# A nanobody against Endonuclease III

The target was Endonuclease III from Desulfurellales: MNQILERIKKHYPQPKLELNFSTPFELLVALVLSARCTDKLTNKITPKLFEIFPTPEALKEADYDELNELISSCSMHNTKAKNLIAIAKALCEYHNCKVPESLEELTKLPGIGRKTANIILSFGFGIPAVGVDTHVLRMANRLGISDSKKADVVEEEIKQKIPKEDWIVFYSGLILHGRHICKAKKPNCDECFLNDICPKIGVK

The starting nanobody, numbered sequentially like the target, was: EVKLVESGGGLVQPGGSLRLSCAASGSIESLYVVGWYRQTPGKQRDLVADIESRGDTYYGDSVKGRFTISRDNTKNTVYLQMNSLKPEDTAVYYCYGIDNDQDEYWGQGTQVTVSS

Modelled complex:
């Protein structure tokens, strides 16, 4: 475990998402849009969306039909448009038009689950948290960190095995490594800096 | 690698029906989302409907209640049943898929024309 952590920190020293954002609010919006969509598609939509609706104050006043059309290439765009407006209204009514820094308050927002809330805390605010997406789950299984298919179980097992100060850089590194090297269909073990210590559980 | 091929497009009268098929050359089960986009000239591609691997479906507002998406993993195919067709449904329809590596797969498109 310590060698895995140190190599991840060496090769992915700066936490990074593929989604484009400049504020915690932009991150929240991008994450809502990315459900059942690629980060690539989300990043095509968000420049114009953030130009028109850069803040909760702007988005709470959005016309549903206008917003829905802007995001019409996203899966679930009708639901996402309704949720985004409802989220913006809730942020302004209960949180002074700011994204809350609490897992509990974030998960009360429409369409915001535990994974998304953890990503907002970590990448939006630098608050120690672990967001378990499909890449993190796959990497944790292949590396023998967890044998669970349940994101909440994987999250807890990572938290138990990784020092709190390293949670963000570790799970961010797992996302990046899973996306670019240890892919779902075709892991590139020949290019993997963990090859010599990886148990390769579920590989081949 | 997955290759997607559409079929079933054509010319139909308003109020008519068409069934689009999307056949996958690789396993369609490797795609966690498969669906249909449509595009009219000069506009971006709009999502029509999709279905995820667990069976959850989504429909755009303009087609909800008229179109039905389904998948048949044994035939490695996704279907779009289009009923009560309107002239505004005229477009090129593209099958698309997303795998667990976030790779996108697109078919070459099939024309649907709704005209009297």
């Amino acid at each position: 475990m310590n060698q895995i952590l140190e190599r991840i920190k060496k090769h992915y020293p700066q936490p990074k998402l593929e989604l484009n954002f400049s504020t915690p609010f932009e991150l929240l919006v991008a994450l809502v849009l990315s459900a059942r969509c690629t980060d690539k598609l989300t990043n095509k939509i968000t420049p114009k969306l953030f130009e028109i609706f850069p803040t909760p104050e702007a988005l709470k006043e959005a016309d549903y039909d206008e917003l829905n059309e802007l995001i019409s290439s996203c899966s679930m765009h009708n639901t996402k448009a309704k949720n985004l407006i409802a989220i913006a209204k809730a942020l302004c009514e209960y949180h002074n038009c700011k994204v809350p820094e609490s897992l509990e308050e974030l998960t009360k927002l429409p369409g915001i689950g535990r994974k998304t809330a953890n990503i907002i805390l970590s990448f939006g605010f630098g608050i120690p948290a672990v967001g378990v997406d499909t890449h993190v789950l796959r990497m944790a299984n292949r590396l023998g960190i967890s044998d669970s298919k349940k994101a909440d179980v994987v999250e807890e097992e990572i938290k138990q095995k990784i020092p709190k100060e390293d949670w963000i850089v570790f799970y961010s590194g797992l996302i990046l490594h899973g996306r670019h090297i240890c892919k779902a269909k075709k892991p590139n073990c020949d290019e993997c800096f963990l090859n010599d210590i990886c148990p390769k559980i579920g590989v081949k | 690698e997955v290759k997607l091929v559409e079929s079933g497009g054509g010319l139909v009268q308003p109020g008519g029906s068409l069934r689009l098929s999307c056949a996958a050359s690789g396993s369609i089960e490797s795609l966690y989302v498969v669906g249909w986009y449509r595009q009219t000239p000069g506009k971006q591609r709009d999502l029509v409907a999709d279905i995820e691997s667990r069976g959850d479906t989504y429909y755009g507002d303009s087609v909800k209640g008229r179109f039905t998406i389904s998948r048949d993993n044994t035939k490695n195919t996704v279907y779009l049943q289009m009923n009560s067709l309107k002239p505004e449904d005229t477009a090129v329809y593209y099958c698309y898929g997303i795998d667990n590596d976030q790779d996108e797969y697109w078919g070459q498109g099939t024309q649907v024309t709704v005209s009297s």

Nothing was measured in a lab: the structures were computed, and each effect was judged from a model's prediction of the interface.

## CDR3 and the target's loops

In the first round, changing the binder's aspartate 101 to leucine was predicted to weaken binding. This CDR3 aspartate had formed salt bridges with the target's Arg138 and Lys185, and hydrogen bonds to the backbone of Ala184 and Lys185. A leucine side chain can do neither, which probably explains why the variant could not be placed reliably. The starting design remained the running best.

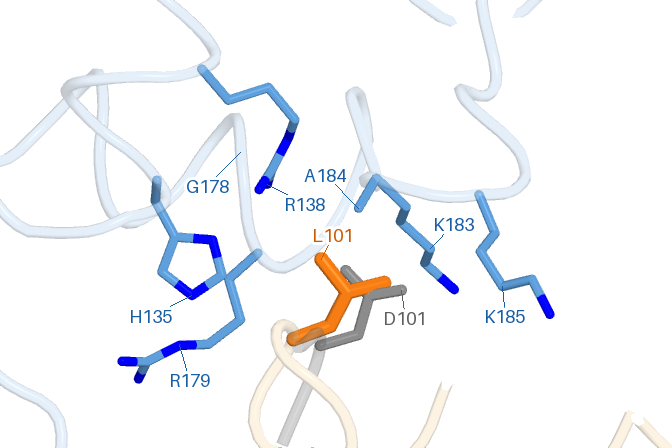
Aspartate 101 to leucine near the target's Arg138, Ala184 and Lys185, with the old side chain gray, the new one orange and target residues blue. Throughout, dashed lines are the polar contacts of just the one model drawn; a bond that most other predictions lack is treated as absent in the text.

Next came isoleucine 98 to phenylalanine, also in CDR3, and predicted binding strengthened. Isoleucine had rested against the target's Cys37 and Thr38. The ring kept both and reached Arg36 too, although the binder's Val33 lost its packing there. A broad, flat side chain seemed to cover this loop better, and the variant became the running best.

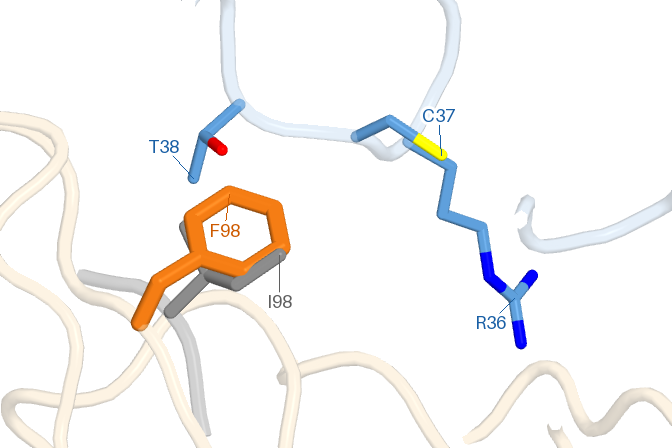
Isoleucine 98 to phenylalanine beside the target's Arg36, Cys37 and Thr38.

Taking that phenylalanine 98 to valine was predicted to weaken binding sharply. Valine reached only the target's Thr38, and the binder's Gln102 lost its packing on Asp39 and its hydrogen bond to Arg179. The small side chain apparently could not span the loop, so phenylalanine stayed.

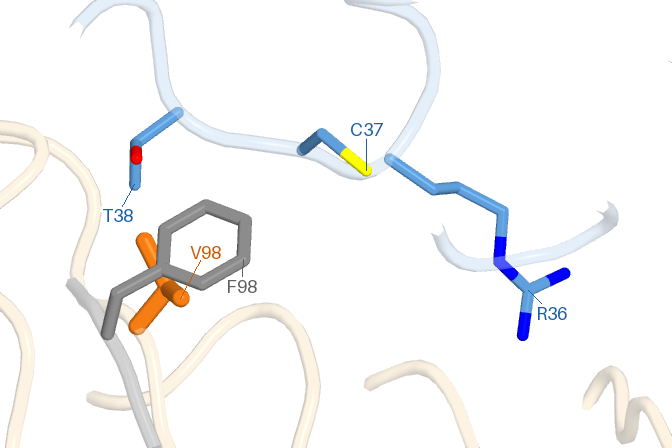
Phenylalanine 98 to valine, with the target's Arg36, Cys37 and Thr38.

Round four paired phenylalanine 98 to isoleucine with tyrosine 105 to valine, and modelled binding became much weaker. Isoleucine gave up the target's Arg36, while valine lost the tyrosine's hydrogen bond to Lys185. Framework contacts with the target's Ser72 and Asn78 also disappeared. We had already seen isoleucine trail phenylalanine, but the valine's share was not isolated. Neither replacement was kept.

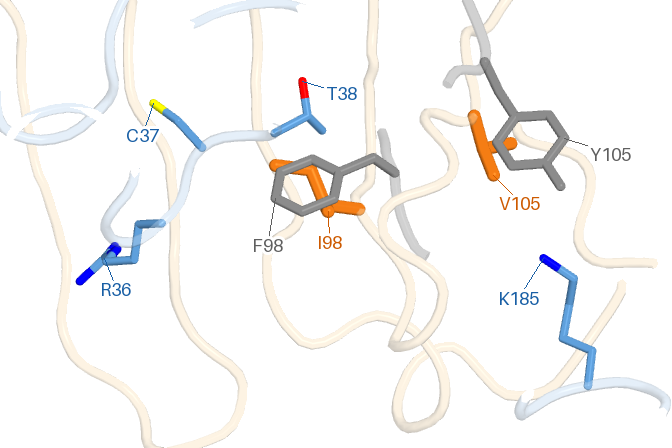
Phenylalanine 98 to isoleucine and tyrosine 105 to valine, with the target's Arg36, Cys37, Thr38 and Lys185.

## CDR2, Arg36 and the loop around Ser75

A large weakening of binding was predicted for aspartate 56 to glutamate together with tyrosine 58 to lysine. In CDR2, Asp56 had used its backbone to hydrogen-bond to the target's Arg36. Tyr58 had lain against Met76 and His77, with hydrogen bonds to His77 and Asn78. The variant had no dependable pose and was dropped. Losing the ring was a plausible cause, though the two replacements could not be separated.

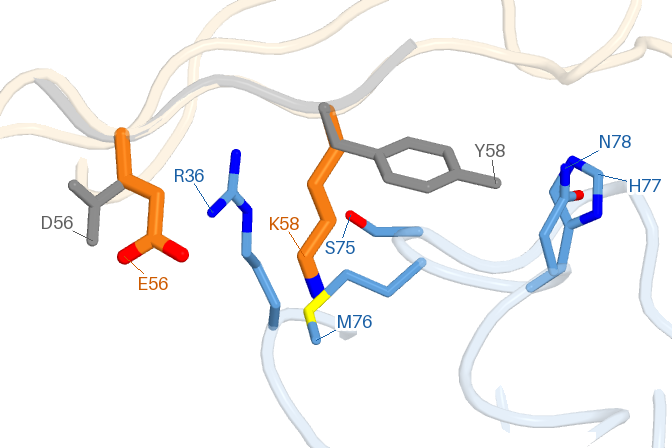
Aspartate 56 to glutamate and tyrosine 58 to lysine, overlaid on the earlier pose near the target's Arg36, Met76, His77 and Asn78.

Aspartate 50 to glycine, alone, was predicted to weaken binding greatly. This CDR2 aspartate had linked two target loops, through a salt bridge to Arg36 and a hydrogen bond to Ser75. Glycine made no lasting contact. The binder's Tyr58 gained packing on Arg36, but the framework lost contacts with the target's Ser72 and Ser73. The carboxylate appeared to anchor this whole region, and it stayed.

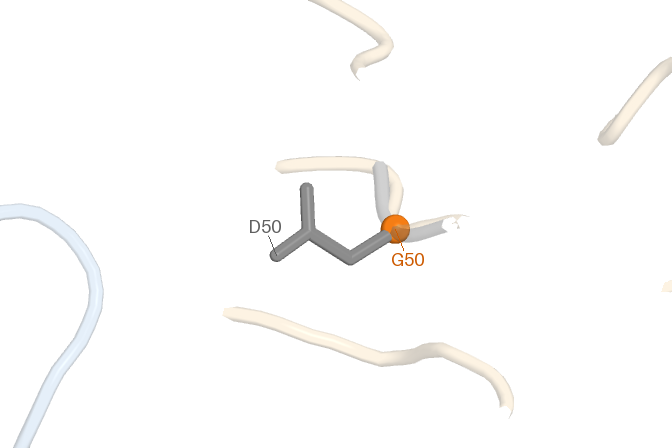
Aspartate 50 to glycine, with the old binder overlaid on the new pose and no target residue near enough to draw.

Round seven combined aspartate 50 to leucine with tyrosine 96 to glutamine. Predicted binding weakened steeply. Tyr96, in CDR3, had only grazed the target's Thr38, whereas Asp50 had held Arg36 and Ser75. No convincing complex emerged, and the pair was discarded. Leucine offers bulk without charge, so the missing carboxylate was the likelier culprit, although the glutamine may have contributed.

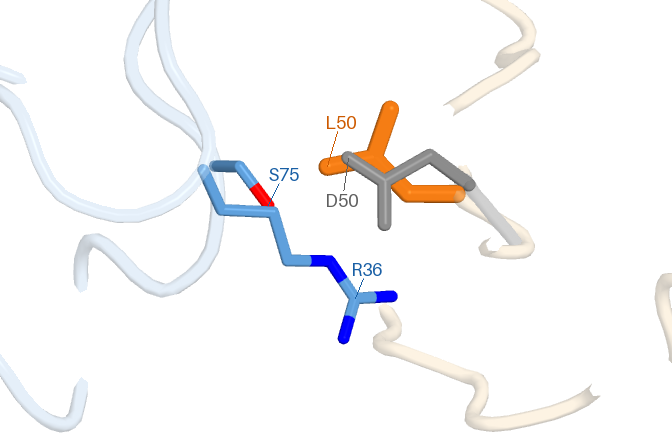
Aspartate 50 to leucine, overlaid on the earlier pose beside the target's Arg36 and Ser75.

## The basic patch around Lys183

Aspartate 101 to glutamate left predicted binding essentially unchanged. The longer acid kept its packing on the target's Lys183 and its hydrogen bond to the Ala184 backbone. It gained Arg179, but gave up packing on Ala184 and the bond to the Lys185 backbone. In these positive surroundings, charge seemed to matter more than exact length. The running best retained aspartate.

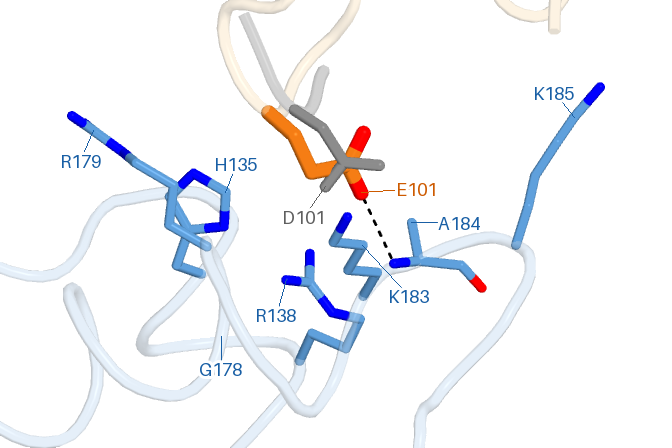
Aspartate 101 to glutamate among the target's Arg179, Lys183, Ala184 and Lys185.

## The surface from Met76 to Asn78

Tyrosine 58 to phenylalanine was predicted to strengthen binding. Removing the hydroxyl left this position without its hydrogen bonds, yet the ring still lay on the target's Met76 and His77 and now packed against Asn78. In the framework, Asp61 gained a hydrogen bond to the target's Asn68, while bonds to Ser72 were lost. The ring's fit apparently counted for more than the polar contacts. This became the running best.

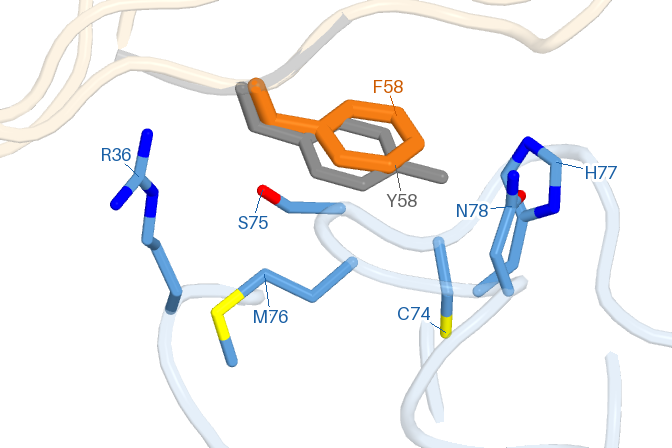
Tyrosine 58 to phenylalanine against the target's Met76, His77 and Asn78.

With phenylalanine 58 to leucine, computed binding was far weaker. Leucine touched the target's Arg36 and Met76 but left His77 and Asn78. The binder's Asp61 lost its bond to Asn68 and Asp101 its salt bridge to Lys185, and new hydrogen bonds from framework Gln44 did not compensate. Hydrophobicity alone seemed insufficient, so the aromatic ring remained.

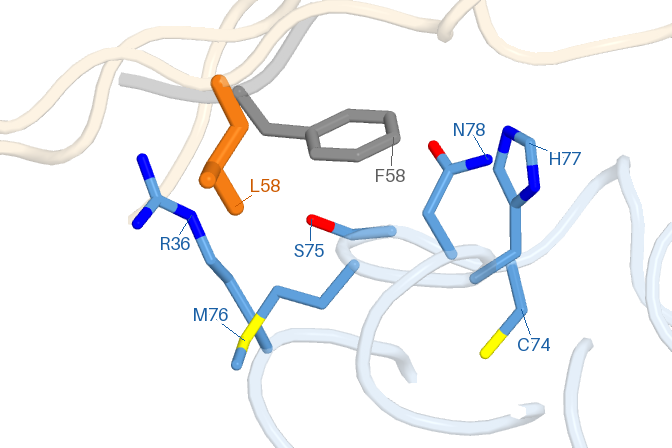
Phenylalanine 58 to leucine near the target's Arg36, Met76, His77 and Asn78.

## CDR3 and the region around Lys185

Round eleven made two replacements, valine 33 to isoleucine and aspartate 101 to valine, which together were predicted to weaken binding severely. In CDR1, residue 33 just brushed the target's Arg36 either way. Val101 packed on Arg179 and Lys183 but lost the aspartate's backbone-directed hydrogen bonds and its salt bridge to Lys185. The binder shifted, and its Asp99 also let go of Lys185. This fitted a preference for an acid at 101, without clearing the isoleucine. Both were set aside.

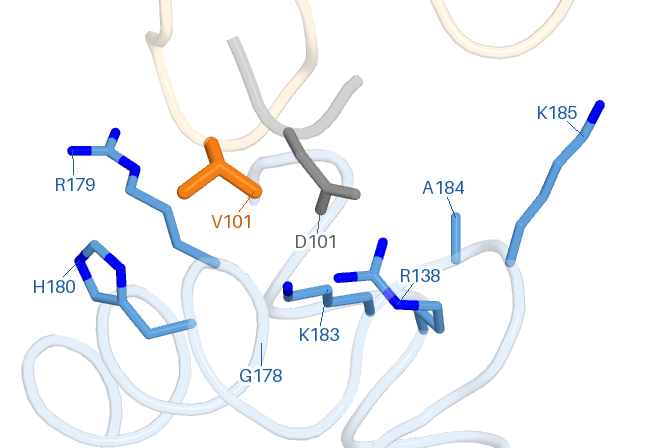
Aspartate 101 to valine near the target's Arg179, Lys183, Ala184 and Lys185.

Aspartate 99 to tyrosine also brought a large predicted weakening. The aspartate had packed against the target's Lys185 and paired with its charge. With a bulky neutral ring there, the binder's placement became uncertain. Lost charge, crowding or both could have been responsible, and Asp99 was retained.

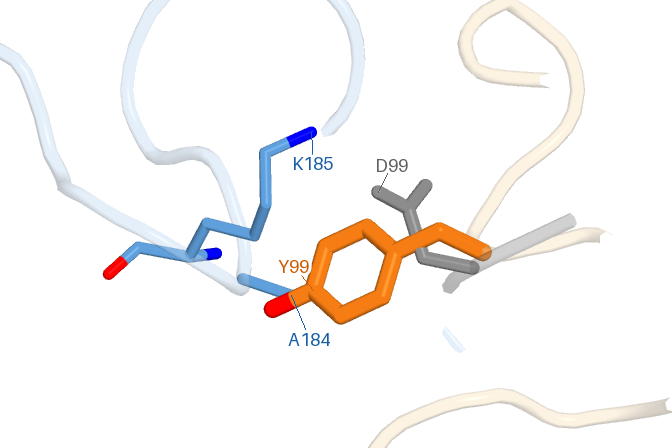
Aspartate 99 to tyrosine, overlaid on the earlier pose beside the target's Ala184 and Lys185.

For asparagine 100 to valine with tyrosine 105 to phenylalanine, binding was predicted to be much weaker. Asn100 had sat at the fringe of the target's Thr134, His135, Arg138 and Ala184, and Tyr105 had hydrogen-bonded to Lys185. Both replacements removed polar groups facing a charged surface, which may be why no trustworthy pose appeared. Neither could be blamed alone, and neither was carried forward.

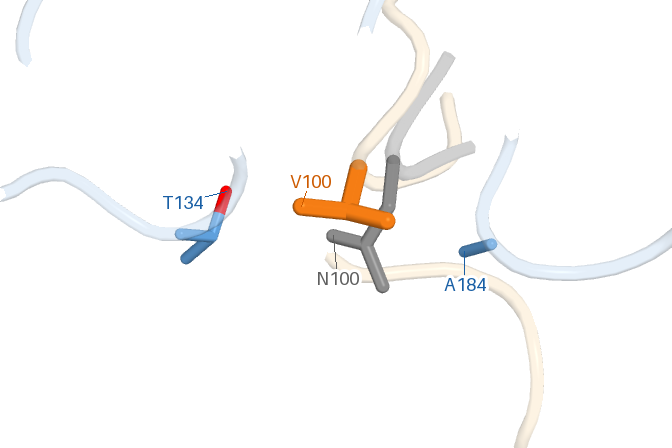
Asparagine 100 to valine beside the target's Thr134 and Ala184.

## Both sides of the interface

Round fourteen took aspartate 50 to isoleucine and aspartate 103 to isoleucine, and predicted binding weakened drastically. These acids had formed salt bridges with the target's Arg36 and Lys185, respectively. Without them, the complex could not be modelled with confidence. The result matched the other losses of Asp50, so it said little about Asp103 itself. The running best stood.

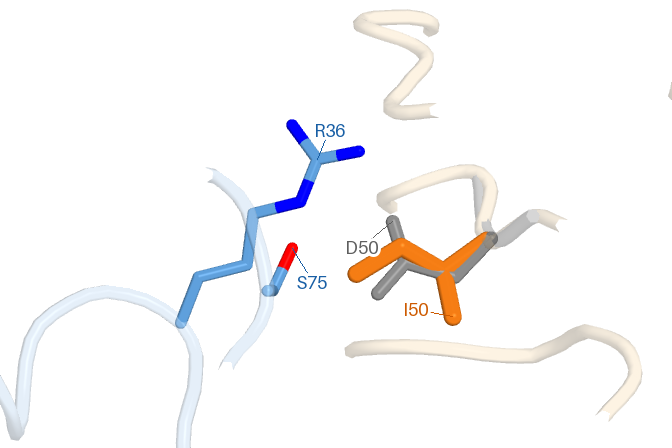
Aspartate 50 to isoleucine, overlaid on the earlier pose near the target's Arg36 and Ser75.

Glutamate 104 to tryptophan was predicted to weaken binding substantially. This CDR3 glutamate had packed against the target's Thr38 and hydrogen-bonded to it. The variant found no reliable placement and was rejected. A large indole was probably a poor substitute for a flexible acid at this polar spot.

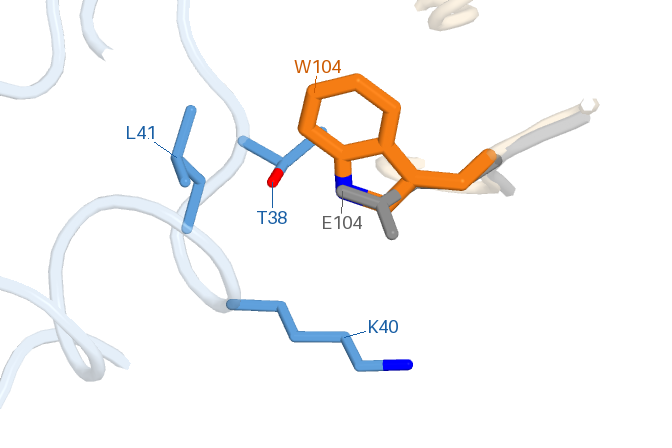
Glutamate 104 to tryptophan, overlaid on the earlier pose near the target's Thr38, Lys40 and Leu41.

Glutamate 52 to aspartate, combined with asparagine 100 to glutamate, was predicted to strengthen binding. In the running best, CDR2's Glu52 had only packed against the target's Arg36, and the shorter aspartate added a salt bridge. Glu100 turned a marginal contact into packing on Thr134 and Ala184 and a salt bridge with Arg138. The binder's Phe58 lost its touch on Asn78. Either new charge pair could have supplied the gain, and both replacements entered the running best.

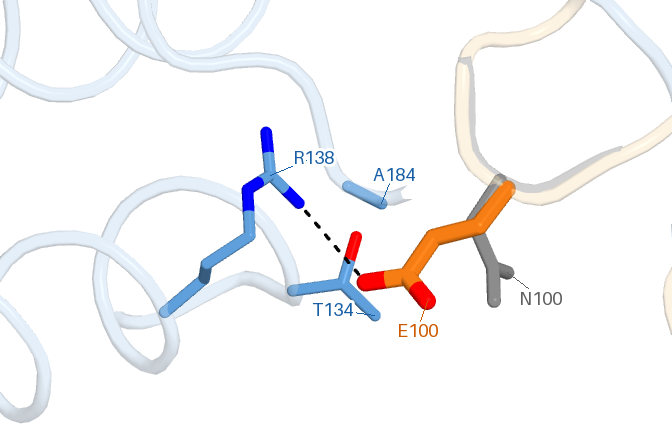
Asparagine 100 to glutamate among the target's Thr134, Arg138 and Ala184.

Arginine 54 to lysine made no appreciable difference to predicted binding. Neither side chain at this CDR2 position made a consistent contact with the target, and the charge was conserved, so there was probably little to gain or lose. Arginine stayed.

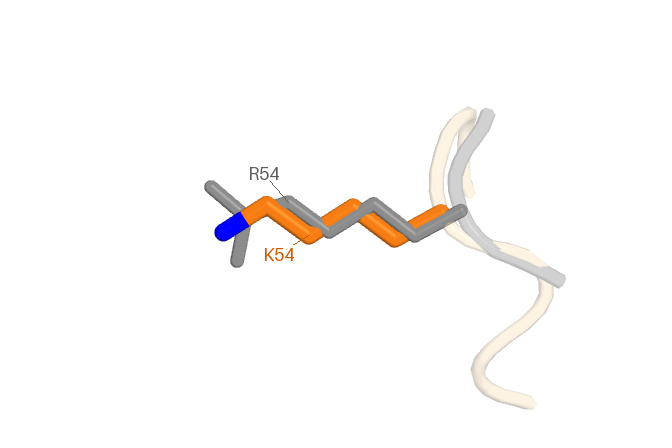
Arginine 54 to lysine, with no target residue near enough to draw.

## The assembled interface

The best design overall came from round sixteen and carried Asp52, Phe58, Phe98 and Glu100. It was predicted to bind far more strongly than the start, with a confidently modelled interface.

Its sequence was: EVKLVESGGGLVQPGGSLRLSCAASGSIESLYVVGWYRQTPGKQRDLVADIDSRGDTFYGDSVKGRFTISRDNTKNTVYLQMNSLKPEDTAVYYCYGFDEDQDEYWGQGTQVTVSS

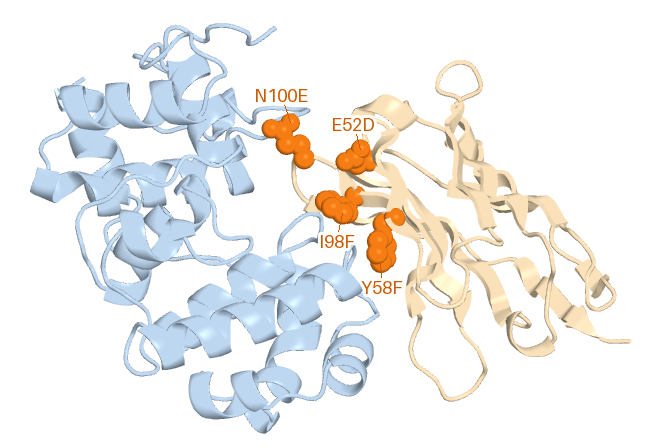
The final complex, with the target pale blue, the binder pale orange and side chains that differ from the start as orange spheres.

So what did this target want? The predictions favored acids facing its positive charges. The binder's Asp50 bridged Arg36 and Ser75, with Asp52 also pairing with Arg36. In CDR3, Glu100 met the target's Arg138, although its benefit was seen only alongside Asp52. Position 101 accepted either acid beside Lys183 and Ala184. Asp99 and Glu104 were each preferred over a large aromatic, and Glu104 finished bonded to the target's Thr38 and Lys40.

The predictions also favored two phenylalanines on the binder: one at 98, across the target's Arg36 to Thr38, and one at 58, across Ser75 to His77. Supporting contacts, from the binder's Tyr37, Leu47, Asp56, Asp61 and Gln102, were never tested singly.

What the predictions argued against was shrinking either ring to an aliphatic side chain, or trading the interface acids for glycine or hydrophobic residues, above all at positions 50, 99, 101 and 104.